Scientist: The target is an N-acetyltransferase from Ligilactobacillus saerimneri: MNFKHQGNNLHLCTPDGQLIASIGWISLPDVQAVVVERCWLRPGYDAQYLHTTMTTFFEHIVSQHLKILPLCPEMVTFLRHHPQGQELWLKKHTTLEES

The starting nanobody, numbered sequentially, is: QVQLVESGGGLVQAGGSLRLSCAASGRTENILIFGWFRQAPGKEREIVGAIFDDVDITYYADSVRGRVTISRDYAQNTVYLQMNSLKPEDTAVYYCAAGDGRSYGSFRSQGYYKYWGQGTQVTVSS

Here is the predicted structure of the unmutated complex.
């Protein structure tokens, strides 16, 4: 399995080039953030493939000192469950009593 | 269920300014993004810009960049579109839209947005 960066896309592919999972985003450079619009998994593949792809994407964004605005359901769920997801998810903290 | 109501449209001379308002009501706690769209006669509905809720981060289409500003009043639950240096080609019905993160597609596409207002007409005369 190979990760490929192509512009604002991160792809997980088989060695033969079949697309397994994909993350697509739009850069907002003026605010050091990316908007994640697409989290895709090929039908029939285990959800772990997409989760691994989102993890790789997250590490890339951390390394670039960027923040994330999730607009697709899978990235919203990922950030809610990631130990550092709150640090990278750009949103106002409304209360500190939220668990 | 979210209701959106636009206001502030009207007739303005080229070079003028206008502020549109979008009053949001209902269950808005799950809204991630508000968008402003416009539709000129005979054209497809197109994005003008968007504001990500809770953080006031904005996006603007190239055709309006530098001439418009989107802002959010949380106390009144209202989104504004300030338009300056208006041109006749800005004549359109302007729509407020809201997305809740349960749709797929680009936030720049009308298909992403679940909730829509009825629109307000802006007419820019030469």
């Amino acid at each position: 399995m190979n990760f490929k960066h192509q512009g604002n896309n991160l792809h997980l592919c088989t060695p033969d080039g079949q697309l397994i999972a994909s993350i697509g985003w739009i850069s907002l450079p003026d605010v050091q953030a990316v908007v994640v619009e697409r989290c895709w998994l090929r039908p029939g593949y285990d959800a772990q493939y997409l989760h691994t792809t989102m993890t790789t994407f997250f590490e890339h964004i951390v390394s670039q000192h960027l923040k994330i605005l999730p607009l697709c359901p899978e990235m919203v769920t990922f950030l809610r469950h990631h130990p550092q997801g709150q640090e990278l998810w750009l949103k106002k903290h409304t209360t500190l009593e939220e668990s | 269920q979210v209701q959106l109501v636009e206001s502030g449209g009207g007739l303005v001379q080229a070079g003028g300014s206008l502020r549109l308002s979008c009053a949001a009501s209902g269950r808005t706690e799950n809204i991630l993004i508000f968008g402003w769209f416009r539709q000129a006669p005979g054209k497809e509905r197109e994005i003008v810009g968007a504001i990500f809720d809770d953080v006031d981060i904005t996006y603007y289409a190239d055709s309006v960049r530098g001439r418009v500003t989107i802002s959010r009043d949380y106390a009144q639950n209202t989104v504004y579109l300030q338009m300056n240096s208006l041109k006749p080609e800005d004549t359109a019905v302007y729509y407020c839209a809201a997305g809740d993160g349960r749709s797929y597609g680009s936030f720049r596409s009308q298909g992403y947005y679940k909730y829509w207002g009825q629109g307000t007409q802006v007419t820019v005369s030469s």

Colleague: All structures and effects here are computed predictions, assessed at the binding interface rather than measured.

Scientist: What does p.Asp53Trp do in the binder's CDR2?

Colleague: It is predicted to destabilize the complex. Neither residue holds a steady target contact, but binder Ile57 loses target Leu69, and binder Phe107 stops packing against target Glu37. The bulky ring may disturb its neighbours.

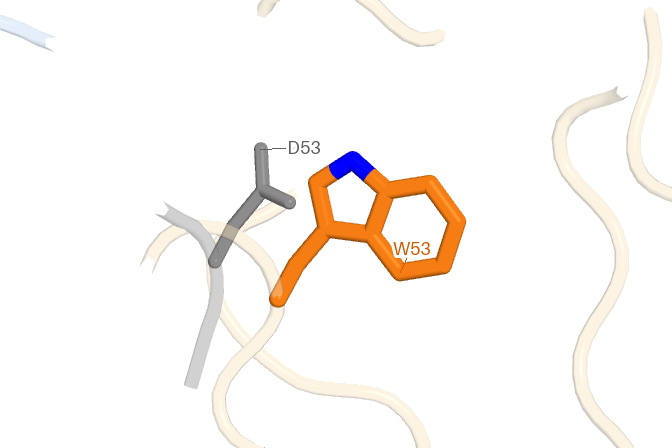
The p.Asp53Trp site, with the old side chain gray, the new one orange and no target residues (blue in close-ups) near enough to draw. Throughout, dashed lines are the polar contacts of just the one model drawn; the text counts only contacts that most of the models share.

Scientist: And p.Leu32Thr, in CDR1?

Colleague: Predicted affinity rises, making this the working design. Leucine lay against target Leu71, in a loop. The smaller, polar threonine keeps that contact and hydrogen-bonds to Leu71's backbone. Binder Tyr112 trades its own bond there for one to target Glu37's backbone, so the benefit may be partly indirect.

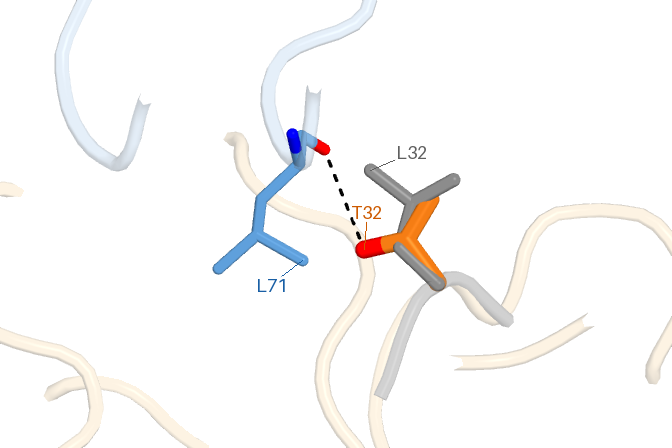
The p.Leu32Thr change beside target Leu71, with the old binder overlaid on the new pose.

Scientist: How about p.Arg102Phe/p.Ser103Gln in CDR3?

Colleague: The predicted effect is strongly negative. Binder Arg102 rested against target Pro73, in a helix, and binder Ser103 grazed target Glu37. The mutant cannot be placed reliably, so its contacts are unknown and neither change can be singled out.

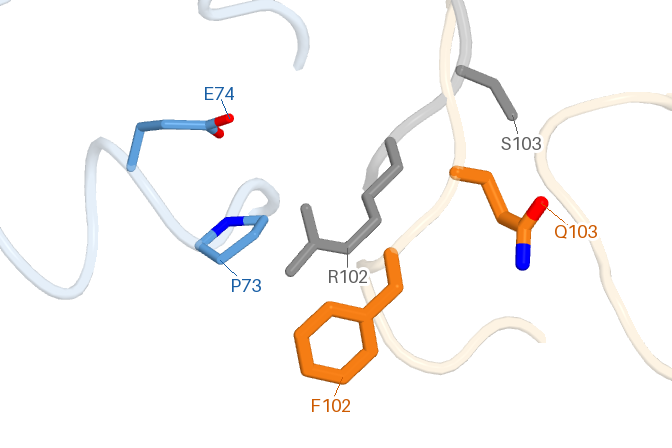
The p.Arg102Phe/p.Ser103Gln changes with target Pro73 and Glu74.

Scientist: What happens with p.Glu29Ser/p.Gly105Pro?

Colleague: Predicted affinity is about level, so the working design stays. Position 29, in CDR1, has no steady contact either way, and 105, in CDR3, still only brushes target Glu37. Binder Ser103 gains hydrogen bonds to target Cys39 and Glu74, and binder Tyr59 reaches target Ile26. Losses may offset this: Thr32's hydrogen bond, Ile33's contact with target Leu71 and Ile57's with target Leu69.

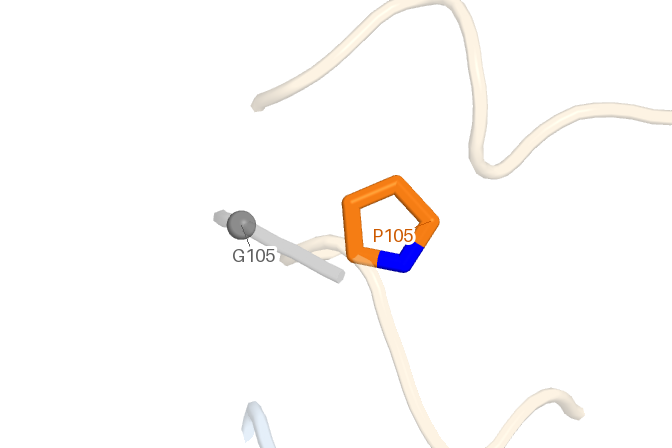
The p.Gly105Pro change, with no target residue close enough to draw.

Scientist: And p.Ile57Val/p.Gly105Pro?

Colleague: This pair is predicted to stabilize the complex and becomes the working design. In CDR2, isoleucine touched target Leu69 and Leu90, whereas the shorter valine settles against target Leu28 and Val31. The Ser103 bonds and Tyr59 contact reappear, while Thr32's bond and Ile33's contact again go. Both mutants contain proline, which may shape CDR3 for those Ser103 bonds, though neither isolates its contribution.

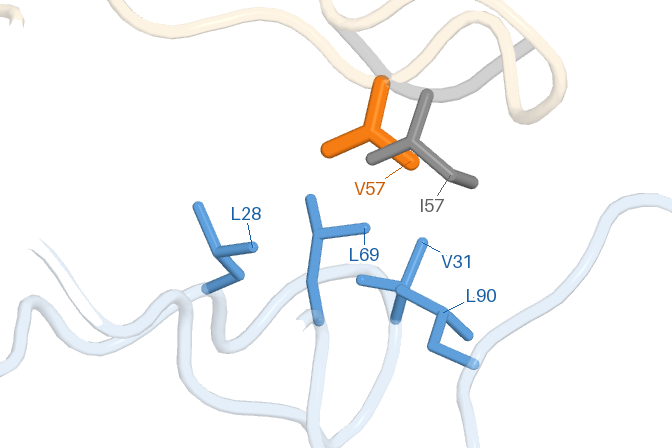
The p.Ile57Val change among target Leu28, Val31, Leu69 and Leu90.

Scientist: What does p.Arg102Phe do alone?

Colleague: Predicted affinity falls sharply. Arginine now only skims target Leu71, Cys72 and Pro73, and phenylalanine finds no steady partner. Binder Ser103 loses its bonds to target Cys39 and Glu74, and binder Tyr104 leaves target Trp40. Arginine may matter mainly by supporting the loop's shape.

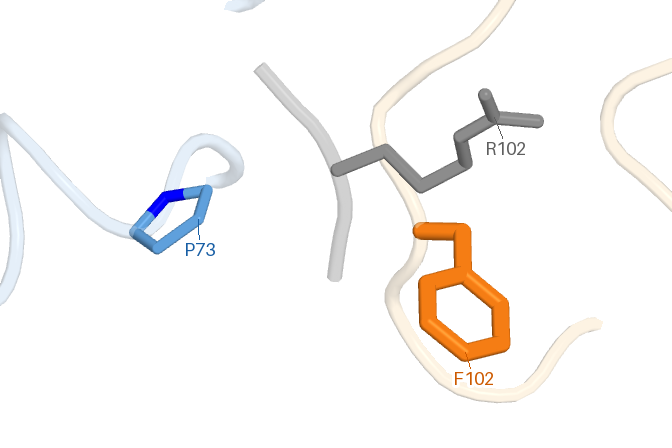
The p.Arg102Phe change near target Pro73.

Scientist: And in the combination p.Asn30Ser/p.Arg102Phe?

Colleague: Again, the predicted effect is strongly negative. Binder position 30, in CDR1, stays out of steady contact. This time the ring does nestle against target Leu71, Cys72, Pro73 and Val76, and binder Arg65 forms a salt bridge with target Asp30. Yet the same Ser103 and Tyr104 contacts vanish, and the additions apparently cannot replace them.

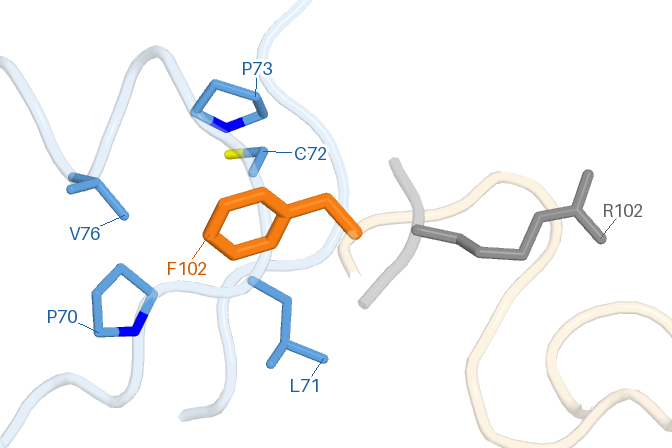
The p.Arg102Phe change beside target Leu71, Cys72, Pro73 and Val76, with the old binder overlaid on the new pose.

Scientist: What about p.Phe107Tyr in CDR3?

Colleague: It is predicted to destabilize the complex severely. Phenylalanine sits among target Ile26, Val35 and Glu37, on strands, and Leu71. The mutant has no dependable placement, but plausibly this largely hydrophobic site lacks room or a partner for the added hydroxyl.

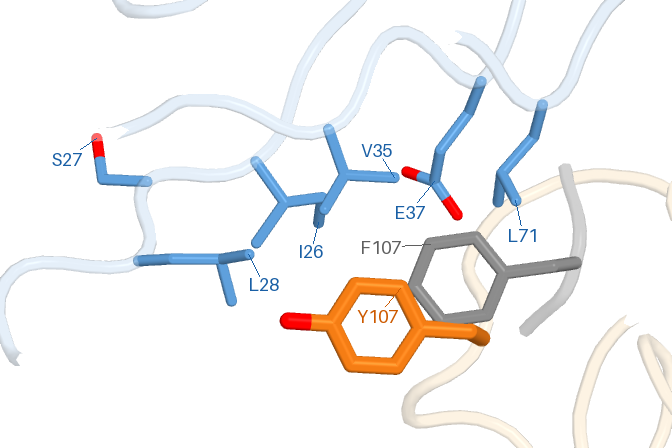
The p.Phe107Tyr change among target Ile26, Val35, Glu37 and Leu71.

Scientist: How does p.Val55Ile fare in CDR2?

Colleague: Predicted affinity hardly moves, and valine stays. It touches target Leu69 and Lys91, and the longer isoleucine also reaches Leu90 and Lys92, while binder Tyr112 loses target Leu71. Either branched hydrophobic side chain seems acceptable.

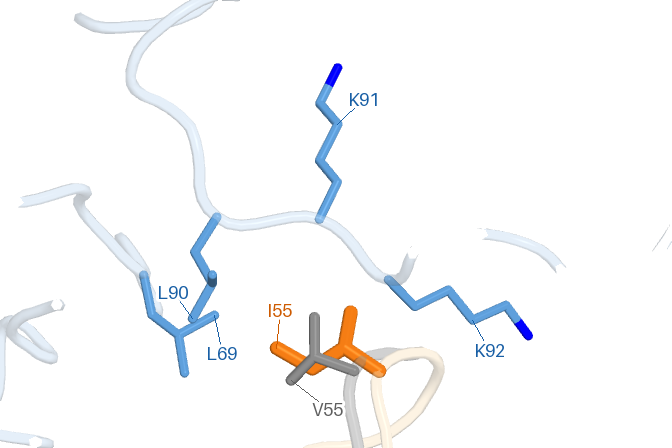
The p.Val55Ile change with target Leu69, Leu90, Lys91 and Lys92.

Scientist: What comes of p.Arg102Gly/p.Phe107Leu?

Colleague: Predicted affinity decreases steeply. Glycine, like arginine, only skims the target. Leucine keeps target Ile26 and forms a backbone hydrogen bond to Glu37, but loses the ring's packing with Val35, Glu37 and Leu71. Binder Ser103's bonds also disappear. A looser loop and an underfilled site could both contribute.

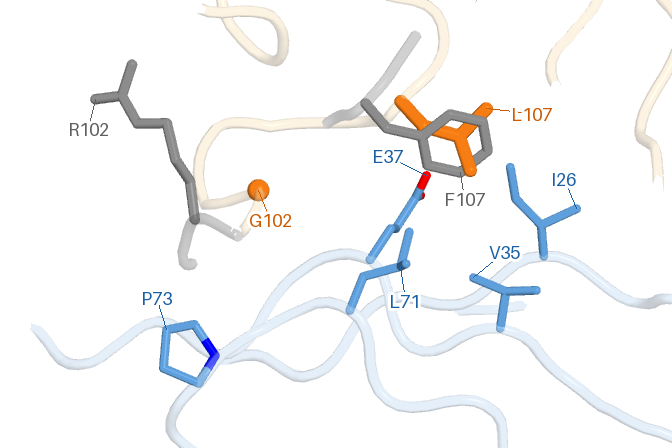
The p.Arg102Gly/p.Phe107Leu changes with target Ile26, Val35, Glu37, Leu71 and Pro73.

Scientist: And p.Phe107Asn?

Colleague: Predicted affinity falls a long way, and the binder's position becomes uncertain. A small amide is probably a poor substitute for a ring against target Ile26, Val35 and Leu71. With the tyrosine and leucine mutants, this suggests that both shape and nonpolar character matter here.

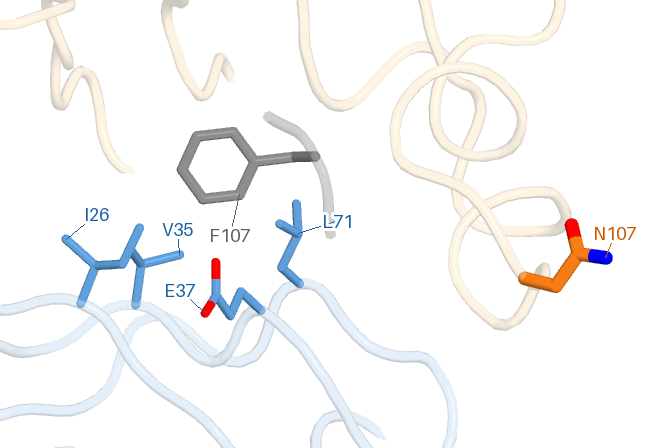
The p.Phe107Asn change near target Ile26, Val35, Glu37 and Leu71, with the mutant overlaid on the earlier pose.

Scientist: What does p.Asp54Ser do in CDR2?

Colleague: The predicted effect is negative, and large. Both residues merely graze target Lys92. Binder Tyr112 loses target Leu71, while binder Tyr59 and Arg65 gain target Leu28 and Asp30. These contacts don't explain the size of the drop, though negative charge near the lysine may matter.

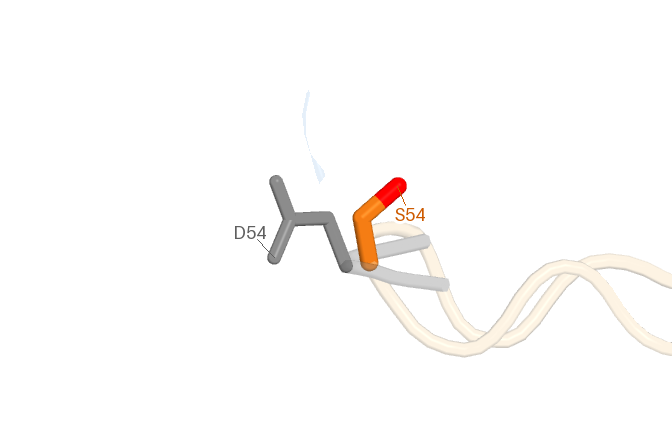
The p.Asp54Ser change, with no target residue near enough to show.

Scientist: How about p.Pro105Glu?

Colleague: Predicted affinity decreases. Either residue only brushes target Glu37, but binder Ser103's bonds and Tyr104's contact with target Trp40 are lost, despite some new contacts around CDR2. That fits proline holding the loop in shape, although glutamate might also be repelled by Glu37.

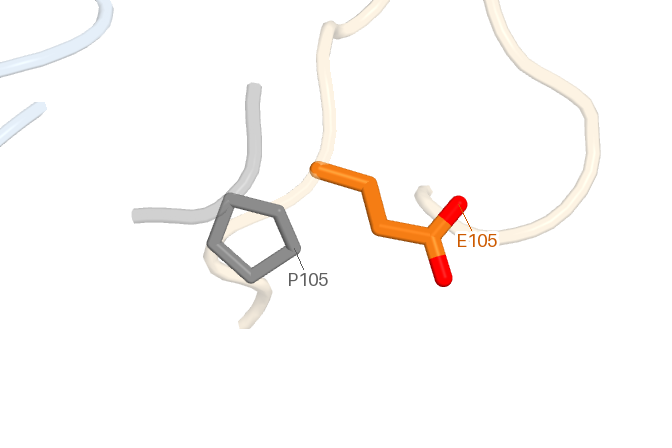
The p.Pro105Glu change, with no target residue within drawing range.

Scientist: And p.Thr32Arg/p.Asp56Gly?

Colleague: Together they are predicted to destabilize the complex greatly. Binder Thr32 lightly touched target Leu71, and Asp56, in CDR2, formed a salt bridge with target Lys92. Neither replacement makes a steady contact, and the Ser103 and Tyr104 interactions go too. Losing the charge pair is a plausible cause, but the arginine could also be responsible.

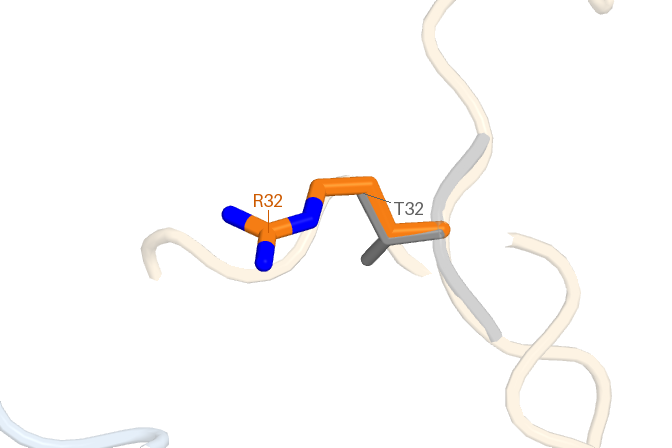
The p.Thr32Arg change, with the old binder overlaid on the new pose and no target residue close enough to draw.

Scientist: What about p.Arg108Tyr in CDR3?

Colleague: Predicted affinity drops markedly. Arginine lies against target Ile26 and forms a salt bridge with target Glu37, combining a long nonpolar stem with a charged tip. The mutant yields no trustworthy arrangement, but tyrosine cannot supply that charge, which probably contributes.

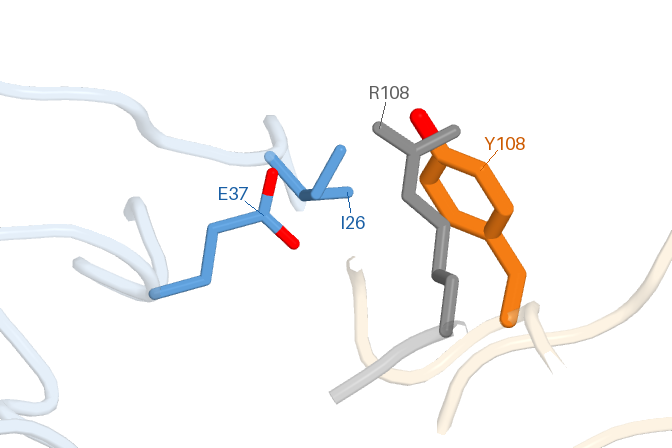
The p.Arg108Tyr change beside target Ile26 and Glu37.

Scientist: How does p.Thr32Ile/p.Val57Ile do?

Colleague: Its predicted effect is heavily negative. Binder Ile32 contacts target Leu71 more fully than threonine did. Ile57 keeps target Val31 but exchanges Leu28 for Leu90, while binder Tyr59 loses target Ile26 and Tyr112 loses Leu71. The larger side chains may displace their neighbours, though their effects can't be separated.

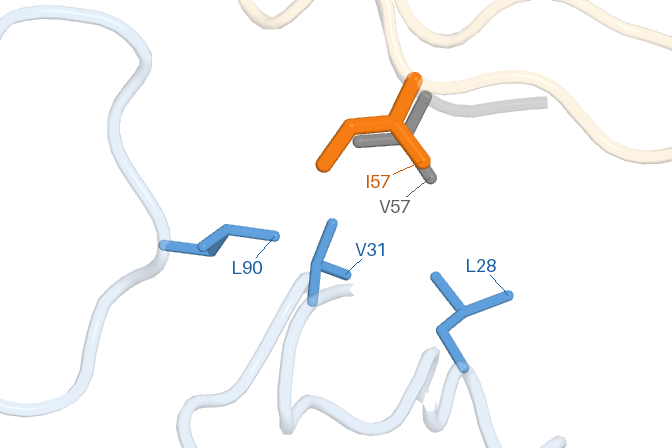
The p.Val57Ile change with target Leu28, Val31 and Leu90.

Scientist: And p.Ser103Arg/p.Tyr104Gly?

Colleague: Predicted affinity falls substantially. Binder Ser103 sat against target Cys39, bonding backbone to backbone, and also hydrogen-bonded to Glu74 in the target's helix. Arginine merely grazes target Pro73. Glycine loses tyrosine's contact with target Trp40, and binder Arg108's salt bridge breaks too. Either change could be unseating CDR3.

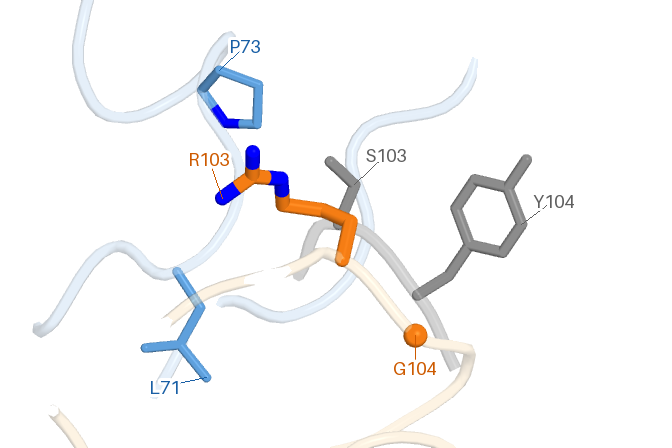
The p.Ser103Arg/p.Tyr104Gly changes near target Leu71 and Pro73, with the old binder overlaid on the new pose.

Scientist: Which design comes out best overall?

Colleague: The one carrying p.Leu32Thr/p.Ile57Val/p.Gly105Pro. Its predicted affinity is far above the starting design's, with moderate confidence in the modelled interface.

Its sequence is: QVQLVESGGGLVQAGGSLRLSCAASGRTENITIFGWFRQAPGKEREIVGAIFDDVDVTYYADSVRGRVTISRDYAQNTVYLQMNSLKPEDTAVYYCAAGDGRSYPSFRSQGYYKYWGQGTQVTVSS

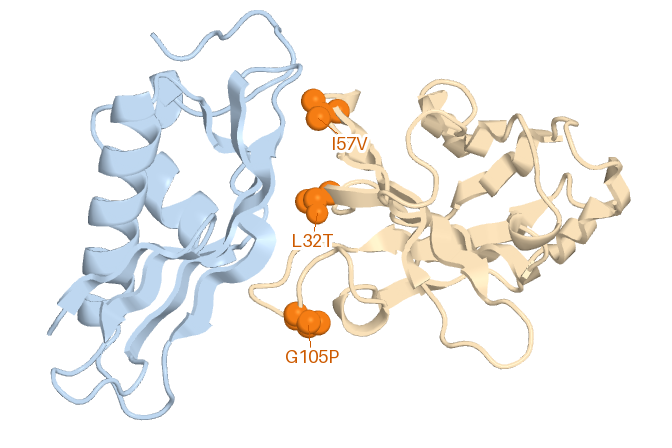
The final complex, with the target pale blue, the binder pale orange and side chains differing from the start as orange spheres.

Scientist: So what does this target want from a binder?

Colleague: In CDR3, the predictions favor Phe107 against target Ile26, Val35 and Leu71, with Arg108 and Ser106 engaging target Glu37. They favor a small hydrogen-bonding Ser103 at target Cys39 and Glu74, aromatic Tyr104 against target Trp40, and Arg102 and Pro105, apparently for loop shape.

In CDR2, the favored design sets Phe52, Val55, Val57 and Tyr59 against the target's hydrophobic surface, with acidic Asp54 and Asp56 near target Lys92. Position 55 also tolerates isoleucine, and CDR1 does best with a small threonine at 32.

The predictions argue against polar groups at 107, aromatics at 53, 102 or 108, and removing the acids near Lys92. Extra contacts elsewhere repeatedly fail to make up for a disturbed CDR3.